Side-chain changes in a minibinder against RNA 2',3'-cyclic phosphodiesterase

The target is RNA 2',3'-cyclic phosphodiesterase from the TACK group.

Target sequence: MSRESLIRCFIAIDVDDPLIVSKLVEVQRGLQTQGSKLKLVEPENLHLTLFFLGEQPPSVVERVKGVLSELSFSPFTLKLKGIGAFPSIDRPRVIWVGISEGFEHVREIYSHLRPKLLSIPLRLESESRFEPHVTLARVKFSGYALRKTLSSLREVEIGFQEVKSIRLKKSTLTPRGPIYETIYEARCEGEA

Starting binder sequence: DDDIYLSDGLFEFLLAESHRVARLRAARAGENLSPAEIRARMLDLVDQFFDVHDRADARGELKQPEDVMPLVKRFIREAAQ

The predicted pose of the binder on its target:
């Protein structure tokens, strides 16, 4: 009996502009405050998720690549601005940077891909709205200093990330956190 | 360290499903909620999940990241009725 290894994967836009990454790392450093315990997202792992696909057989992953191979889009930019938290700044469990401009392009790509992905036998979020954010840290517990810092960062401007690719990412969990690998890349129009 | 966190995309799944459940509940109740009101309901569900998560963790039920997925799925199923 042959058994396929499952692939934990998601579709994302990487946040990889060196200037943007440098600014986000500076924000992450400032979040490490007395009385809190955080796990920071590694700089190489910063991203905006479009679809979390979970664990899938390689044959299903190949069909997802097929959907992405048909994607056509023009390059665009995302303005990253504002530090927030889920569920709230007063109860921070996931700390993120928001997207203040350009998310309509992401919503268009999302809306185009979703029905095609639903034709594949995999589980996706169904009718929910897209909640754009880029995770910076996960919080085990928080103190006053962290919540005060978050409040001060609500309107901080990070900058513009150019989007030229939509990527299929493989996630491997390790004791030190996830390792992400790009296993397919859908490039924008006009890229060689 | 021994702390259990929501990993990689599992939080994204929780967020998306909480948004769906918030919309489903509003529709069932005949409520015409704004996008901001739906978002507030979604965030309340996320907050409730963290309470469930923390209780399970305190009971020693979360020993590895894989233990969290069933908890998320059960929470969402129960919240959706």
């Amino acid at each position: 009996m042959s058994r396929e290894s499952l692939i934990r994967c998601f579709i994302a836009i990487d946040v990889d502009d060196p200037l943007i990454v440098s600014k986000l790392v500076e924000v992450q450093r400032g979040l490490q405050t007395q009385g809190s315990k955080l796990k920071l997202v590694e700089p190489e792992n910063l991203h905006l998720t479009l679809f979390f696909l979970g664990e899938q057989p390689p044959s299903v992953v190949e069909r997802v690549k097929g959907v992405l191979s048909e994607l056509s889009f023009s390059p665009f930019t995302l303005k990253l601005k504002g530090i927030g938290a889920f569920p709230s700044i007063d109860r921070p469990r996931v700390i993120w940077v928001g997207i203040s401009e350009g998310f309509e392009h992401v919503r268009e790509i999302y809306s185009h891909l979703r029905p095609k992905l639903l034709s594949i036998p995999l589980r996706l979020e169904s009718e929910s709205r897209f909640e754009p954010h880029v995770t910076l840290a996960r919080v085990k517990f928080s103190g006053y200093a962290l919540r005060k810092t978050l409040s001060s960062l609500r309107e901080v401007e990070i900058g513009f990330q150019e989007v030229k690719s939509i990527r299929l990412k493989k996630s491997t969990l390790t004791p030190r956190g996830p390792i992400y690998e790009t296993i397919y890349e859908a490039r924008c129009e006009g890229e060689a | 360290d021994d702390d259990i966190y929501l990993s990689d995309g599992l939080f994204e799944f929780l967020l998306a499903e909480s948004h769906r459940v918030a919309r489903l509940r509003a529709a069932r109740a005949g409520e015409n909620l704004s996008p901001a009101e739906i978002r507030a309901r979604m965030l309340d569900l996320v907050d409730q999940f963290f309470d469930v998560h923390d209780r399970a963790d305190a009971r020693g039920e979360l020993k590895q990241p894989e233990d969290v997925m069933p908890l998320v799925k059960r929470f969402i199923r129960e919240a959706a009725q």

All structures and effects on binding here are computed rather than measured, and reflect how a model judges the predicted interface.

1. If the starting binder, our first baseline, acquires F50->P, which way does binding move? Prediction: Sharply downward. In the binder's second helix, F50 rests against target P87 and R93. With proline there, the model cannot place the binder reliably. Proline removes the aromatic ring and tends to break helices, and either could account for the loss. The baseline stays.

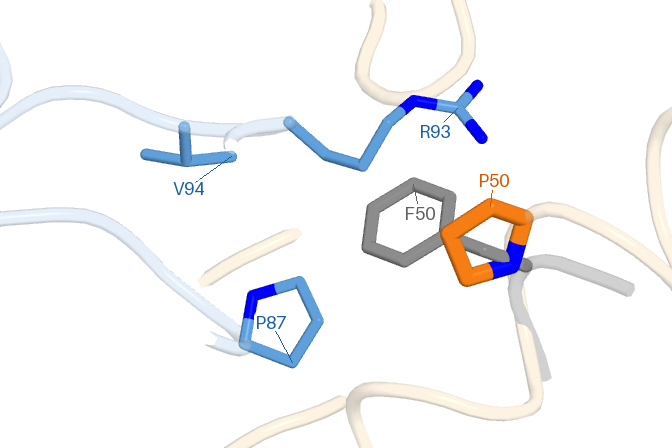
F50->P laid onto the earlier pose, with the old side chain in gray, the new one in orange, and target P87, R93 and V94 in blue. These views use one predicted model apiece and draw its polar contacts as dashes; the text counts only contacts that most of the models share.

2. If we swap in L15->S, does the binder hold the target any differently? Prediction: Yes, it loses much of its hold. L15, in the first helix, lies against target F86 and E131, whereas serine finds no lasting partner. The pose shifts, and binder D1 and D3 lose their salt bridges to target K37. Serine is probably too small and polar to cover the F86 ring. The change is not kept.

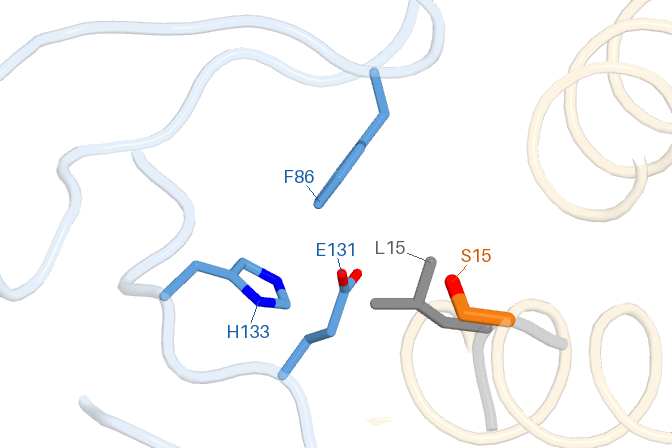
L15->S, with target F86, E131 and H133.

3. Would leaving E12->H off the panel mean missing a better binder? Prediction: Yes, it is expected to bind better. In the first helix, E12 touches target T49 and hydrogen-bonds to H133. Histidine gives up that bond but reaches target F52 as well as T49, suggesting that a compact ring suits this spot. Elsewhere, binder D8 and H19 gain hydrogen bonds to target H47 and R129, respectively, although binder D1 loses its salt bridge. This design becomes the baseline.

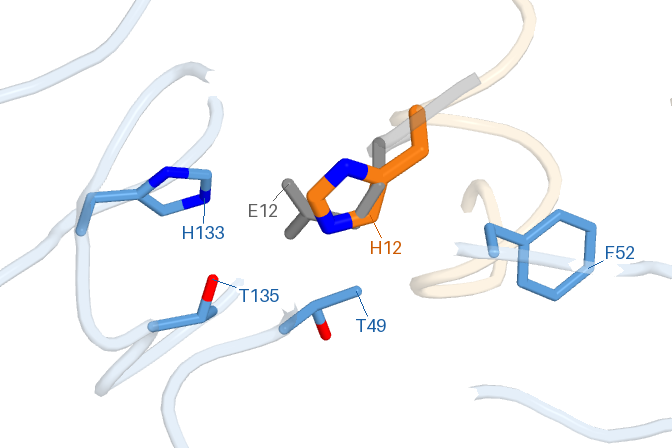
E12->H, with target T49, F52, H133 and T135.

4. Is the computed effect of F50->E on affinity positive, negative or null? Prediction: Strongly negative. The baseline's F50 leans on target R93. Glutamate could in principle pair with that arginine, yet no dependable binding pose emerges. Since glutamate sits comfortably in helices, the missing hydrophobic ring is the likelier explanation shared with proline. F50 stays.

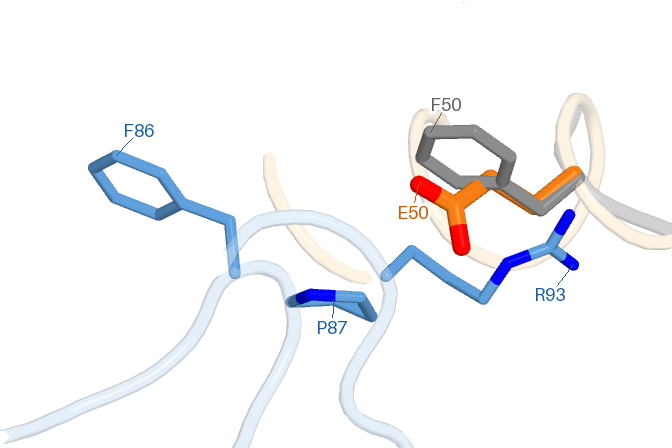
F50->E laid onto the earlier pose, with target F86, P87 and R93.

5. Would you expect Y5->W to loosen the binder's hold? Prediction: No, it tightens it. In the binder's opening loop, Y5 lies across target K39, R138, V139 and K140. Tryptophan keeps these contacts and adds target L38. Its broader ring plausibly covers the strands better, including the hydrocarbon stems of their basic side chains. Although binder D8 loses its hydrogen bond to target H47, W5 joins H12 in the baseline.

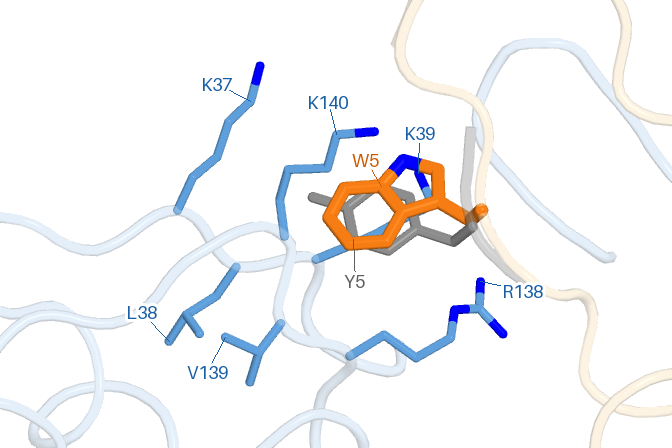
Y5->W, with target K37, L38, K39, R138, V139 and K140.

6. Suppose the baseline acquires G9->M: where does binding go? Prediction: Probably nowhere; it stays about level. G9, in the first helix, only grazes target R8 and F52, while methionine settles against both. The added packing brings no clear benefit, and the contacts do not say why. The baseline keeps glycine.

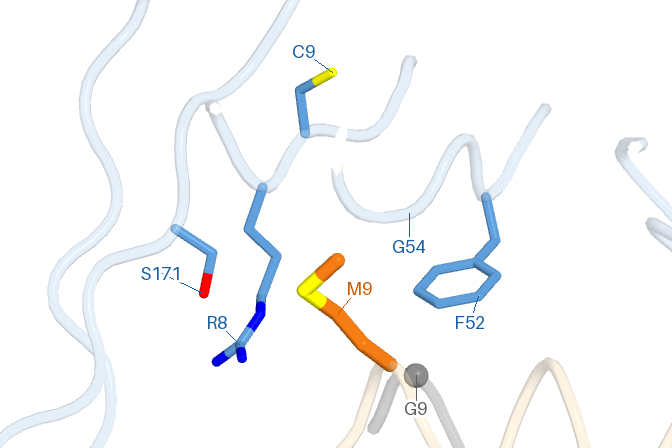
G9->M, with target R8, F52 and nearby residues.

7. With D1->E and W5->F swapped in together, does the binder hold on any differently? Prediction: Yes, less well. In the opening loop, D1 only brushes target K39 and P175, and glutamate makes no stable contact. Phenylalanine maintains none of tryptophan's packing on target L38, K39 and R138 through K140. That looks like the greater loss, but this design does not separate the two changes. Neither is kept.

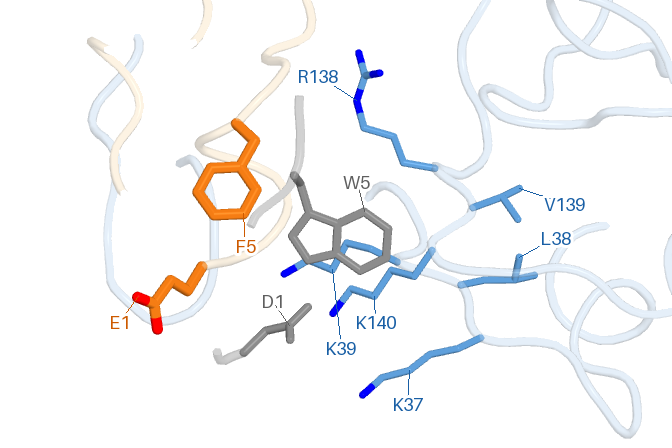
W5->F and D1->E, with target K37 through K39 and R138 through K140.

8. Would skipping the design with D1->E and D3->V mean overlooking a better binder? Prediction: No, modelled binding declines. E1 again lacks the light contacts of D1. Valine at loop position 3 touches target K37 and K140 but cannot form aspartate's salt bridge to K37. An acid may suit these lysines better, though either change could be responsible. The baseline is unchanged.

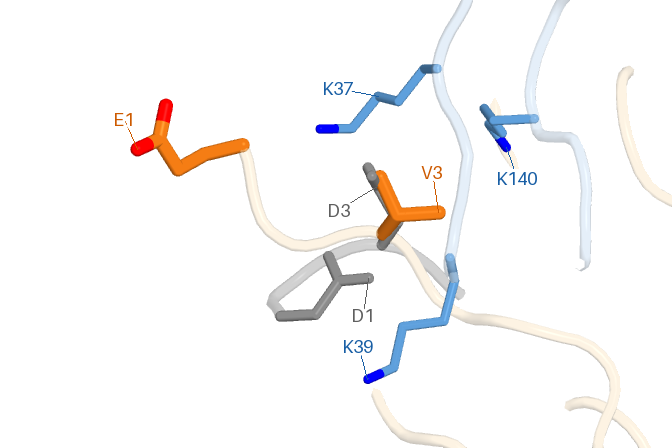
D3->V and D1->E, with target K37, K39 and K140.

9. Is the joint effect of H12->V and L43->D on predicted affinity positive, negative or null? Prediction: Negative, by a wide margin. Valine keeps histidine's contact with target T49 but misses F52. In the second helix, aspartate loses leucine's packing against target F86, and binder D47 slips off target P87. A charge is probably a poor neighbour for that nonpolar patch, but the cost cannot be divided between the changes. Both are set aside.

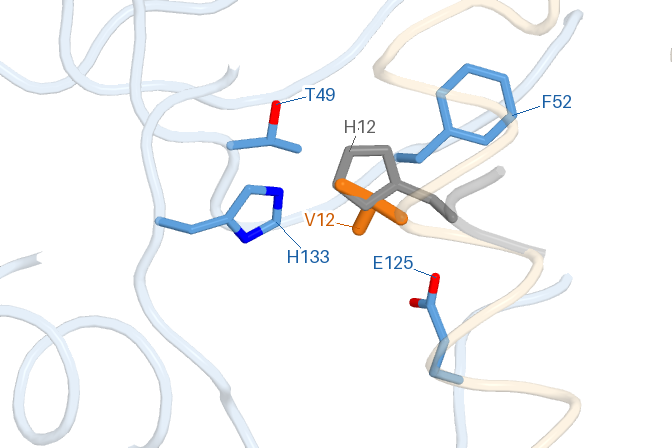
H12->V, with target T49, F52, E125 and H133.

10. Should we expect D47->L to loosen the hold? Prediction: Yes, it loosens. From the second helix, D47 contacts target P87 and forms a salt bridge with R91. Leucine retains only the P87 contact, and binder D51 also loses its bridge to R91. Binder D8 gains hydrogen bonds to target H47 and T135, apparently too little to replace the charge pairing. D47 remains.

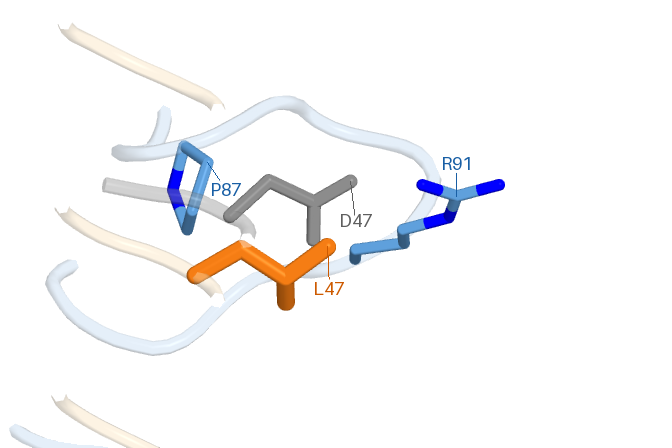
D47->L, with target P87 and R91.

11. If the baseline takes on H12->Y, in which direction does binding move? Prediction: Downward, most likely. Tyrosine keeps histidine's contacts with target T49 and F52 and adds H133, while target E131 trades packing with binder L15 for binder R39. These contacts do not explain the decline, though the larger ring may fit less comfortably. Histidine stays.

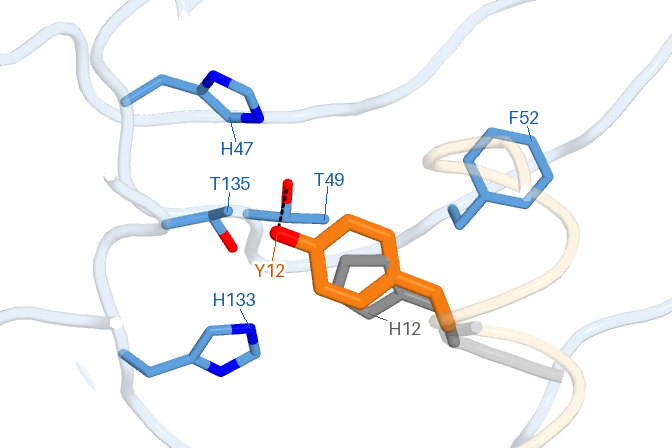
H12->Y, with target H47, T49, F52, H133 and T135.

12. Does swapping in L43->F alter the binder's grip? Prediction: Yes, the modelled grip is far weaker. Leucine meets target F86, and phenylalanine meets both F86 and P87. Farther away, binder W5 loses target L38, while binder D8 regains its hydrogen bond to target H47. So large a drop is not obvious from the contacts; perhaps the rigid ring disturbs how the second helix seats. L43 is retained.

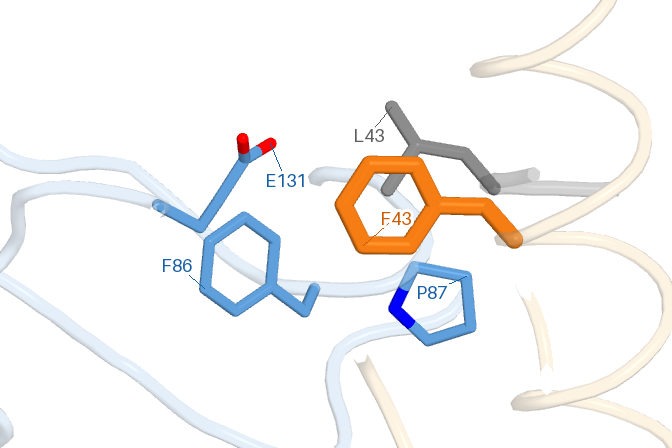
L43->F, with target F86, P87 and E131.

13. Would dropping the design with L15->R and E17->Q cost us a better binder? Prediction: No, computed binding falls steeply. Both changes lie in the first helix. Where leucine touches target E131, arginine forms a salt bridge with it and also meets F86. Glutamine exchanges glutamate's contact with target S126 for a hydrogen bond to E125. However, binder H12 loses target F52 and binder H19 loses its packing on target R129, so the new pairings may come at their neighbours' expense. Neither change is isolated, and neither is carried forward.

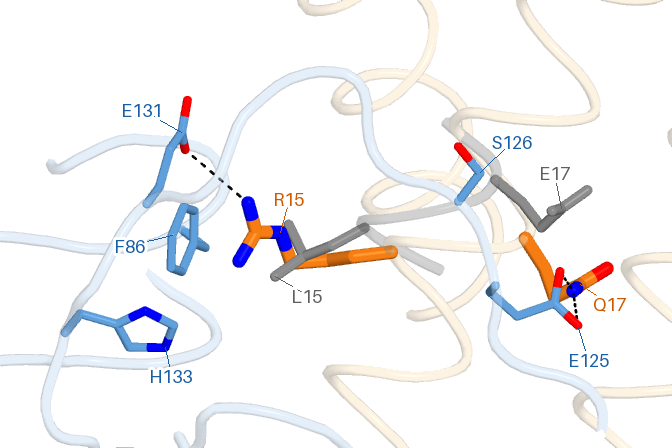
L15->R and E17->Q, with target F86, E125, S126, E131 and H133.

14. Is the expected effect of H12->M on affinity positive, negative or null? Prediction: Negative. Methionine holds on to target T49 but not F52, and binder L15 loses contact with target E131. With glutamate and tyrosine also trailing histidine, this site seems to prefer a small polar ring to either a flexible chain or a bigger ring. The baseline keeps H12.

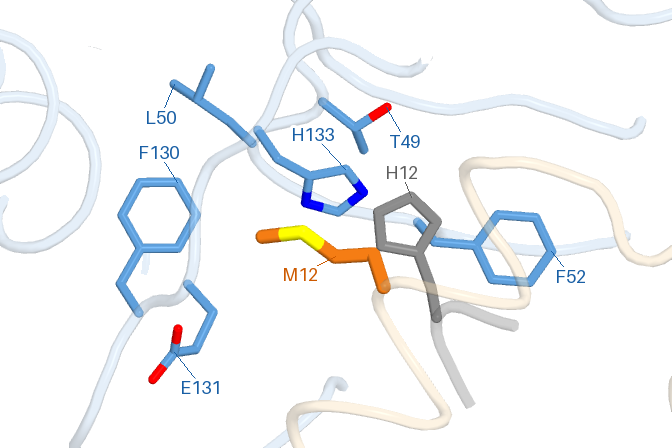
H12->M, with target T49, F52, E131 and H133.

15. Would you expect E17->L to weaken the hold? Prediction: Yes, it weakens. Glutamate lies against S126 in a target loop, whereas leucine touches target E127. Binder W5 and H12 also lose contact with target L38 and F52, respectively. A greasy side chain may be a poor match for this polar loop, with small consequences across the interface. E17 stays.

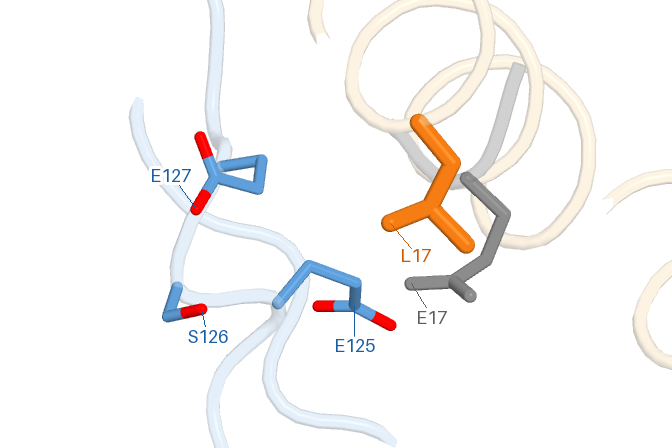
E17->L, with target E125, S126 and E127.

16. If W5->V enters the baseline, which way does binding go? Prediction: A long way down. Tryptophan spans target L38, K39, R138, V139 and K140, while valine makes no persistent contact. A new salt bridge from binder R23 to target E127 does not make up the difference. This single change supports the inference that position 5 needs a broad ring, and W5 is kept.

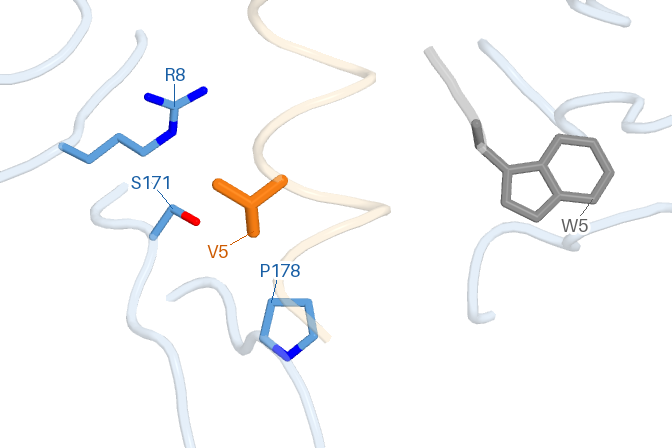
W5->V, with the old binder laid onto the new pose and target R8, S171 and P178 drawn.

17. If we swap in L6->I and L10->D, does the binder hold the target any differently? Prediction: Yes, it holds on better. In the opening loop, L6 scarcely reaches target R138, while I6 makes a backbone hydrogen bond to it. In the first helix, L10 has no regular target partner, while D10 forms a salt bridge with target R8. Binder S7 also gains a backbone hydrogen bond to R138, and binder W5 extends to target K37. Better loop seating and charge pairing may both help, though neither change can be credited alone. Both enter the baseline.

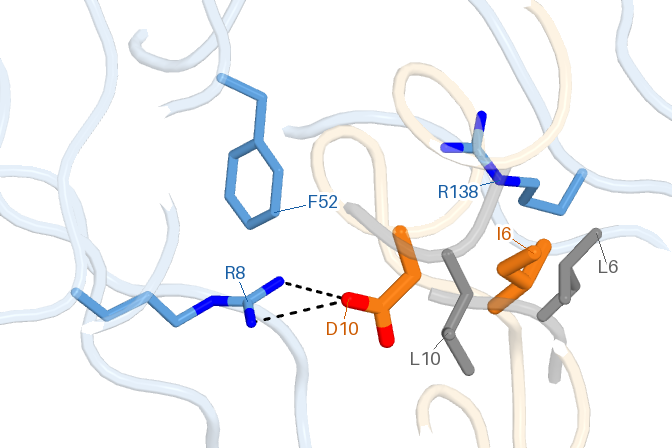
L10->D and L6->I, with target R8, F52 and R138.

The best design overall is design 17, which carries Y5->W, L6->I, L10->D and E12->H. It is predicted to bind far better than the starting binder, and its interface is modelled with confidence.

Final binder sequence: DDDIWISDGDFHFLLAESHRVARLRAARAGENLSPAEIRARMLDLVDQFFDVHDRADARGELKQPEDVMPLVKRFIREAAQ

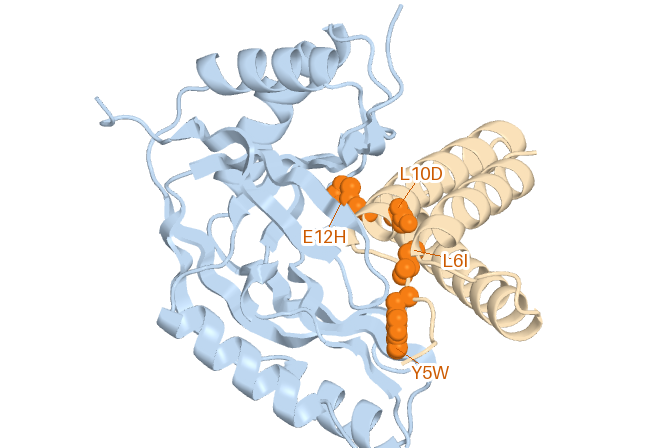
The whole final complex, with the target in pale blue, the binder in pale orange, and side chains that differ from the start as orange spheres.

What does this target want from a binder? The predictions favor well-fitted side chains at a few anchor positions. In the opening loop, that means tryptophan at 5, spread over the target strands around K39 and R138. In the first helix, it means histidine at 12 against target T49 and F52, and leucine at 15 against target F86. In the second helix, it means leucine at 43 beside target F86 and P87, and phenylalanine at 50 against target R93.

Around these anchors, the predictions favor acids facing the target's basic residues. The clearest case is binder D47 with target R91. Binder D3 with target K37 and binder D10 with target R8 fit the pattern, but are tested only in paired changes, as is I6 with its backbone bond to target R138. Glutamate is also preferred to leucine at binder position 17, while position 9 accepts glycine or methionine.

The predictions argue against shrinking the ring at 5, placing proline or glutamate at 50, putting serine at 15, or trading the acid at 47 for a hydrophobic residue. They also discourage adding bulk merely to touch more of the target: tyrosine at 12 and phenylalanine at 43 each reach an extra target residue, yet both lower predicted binding.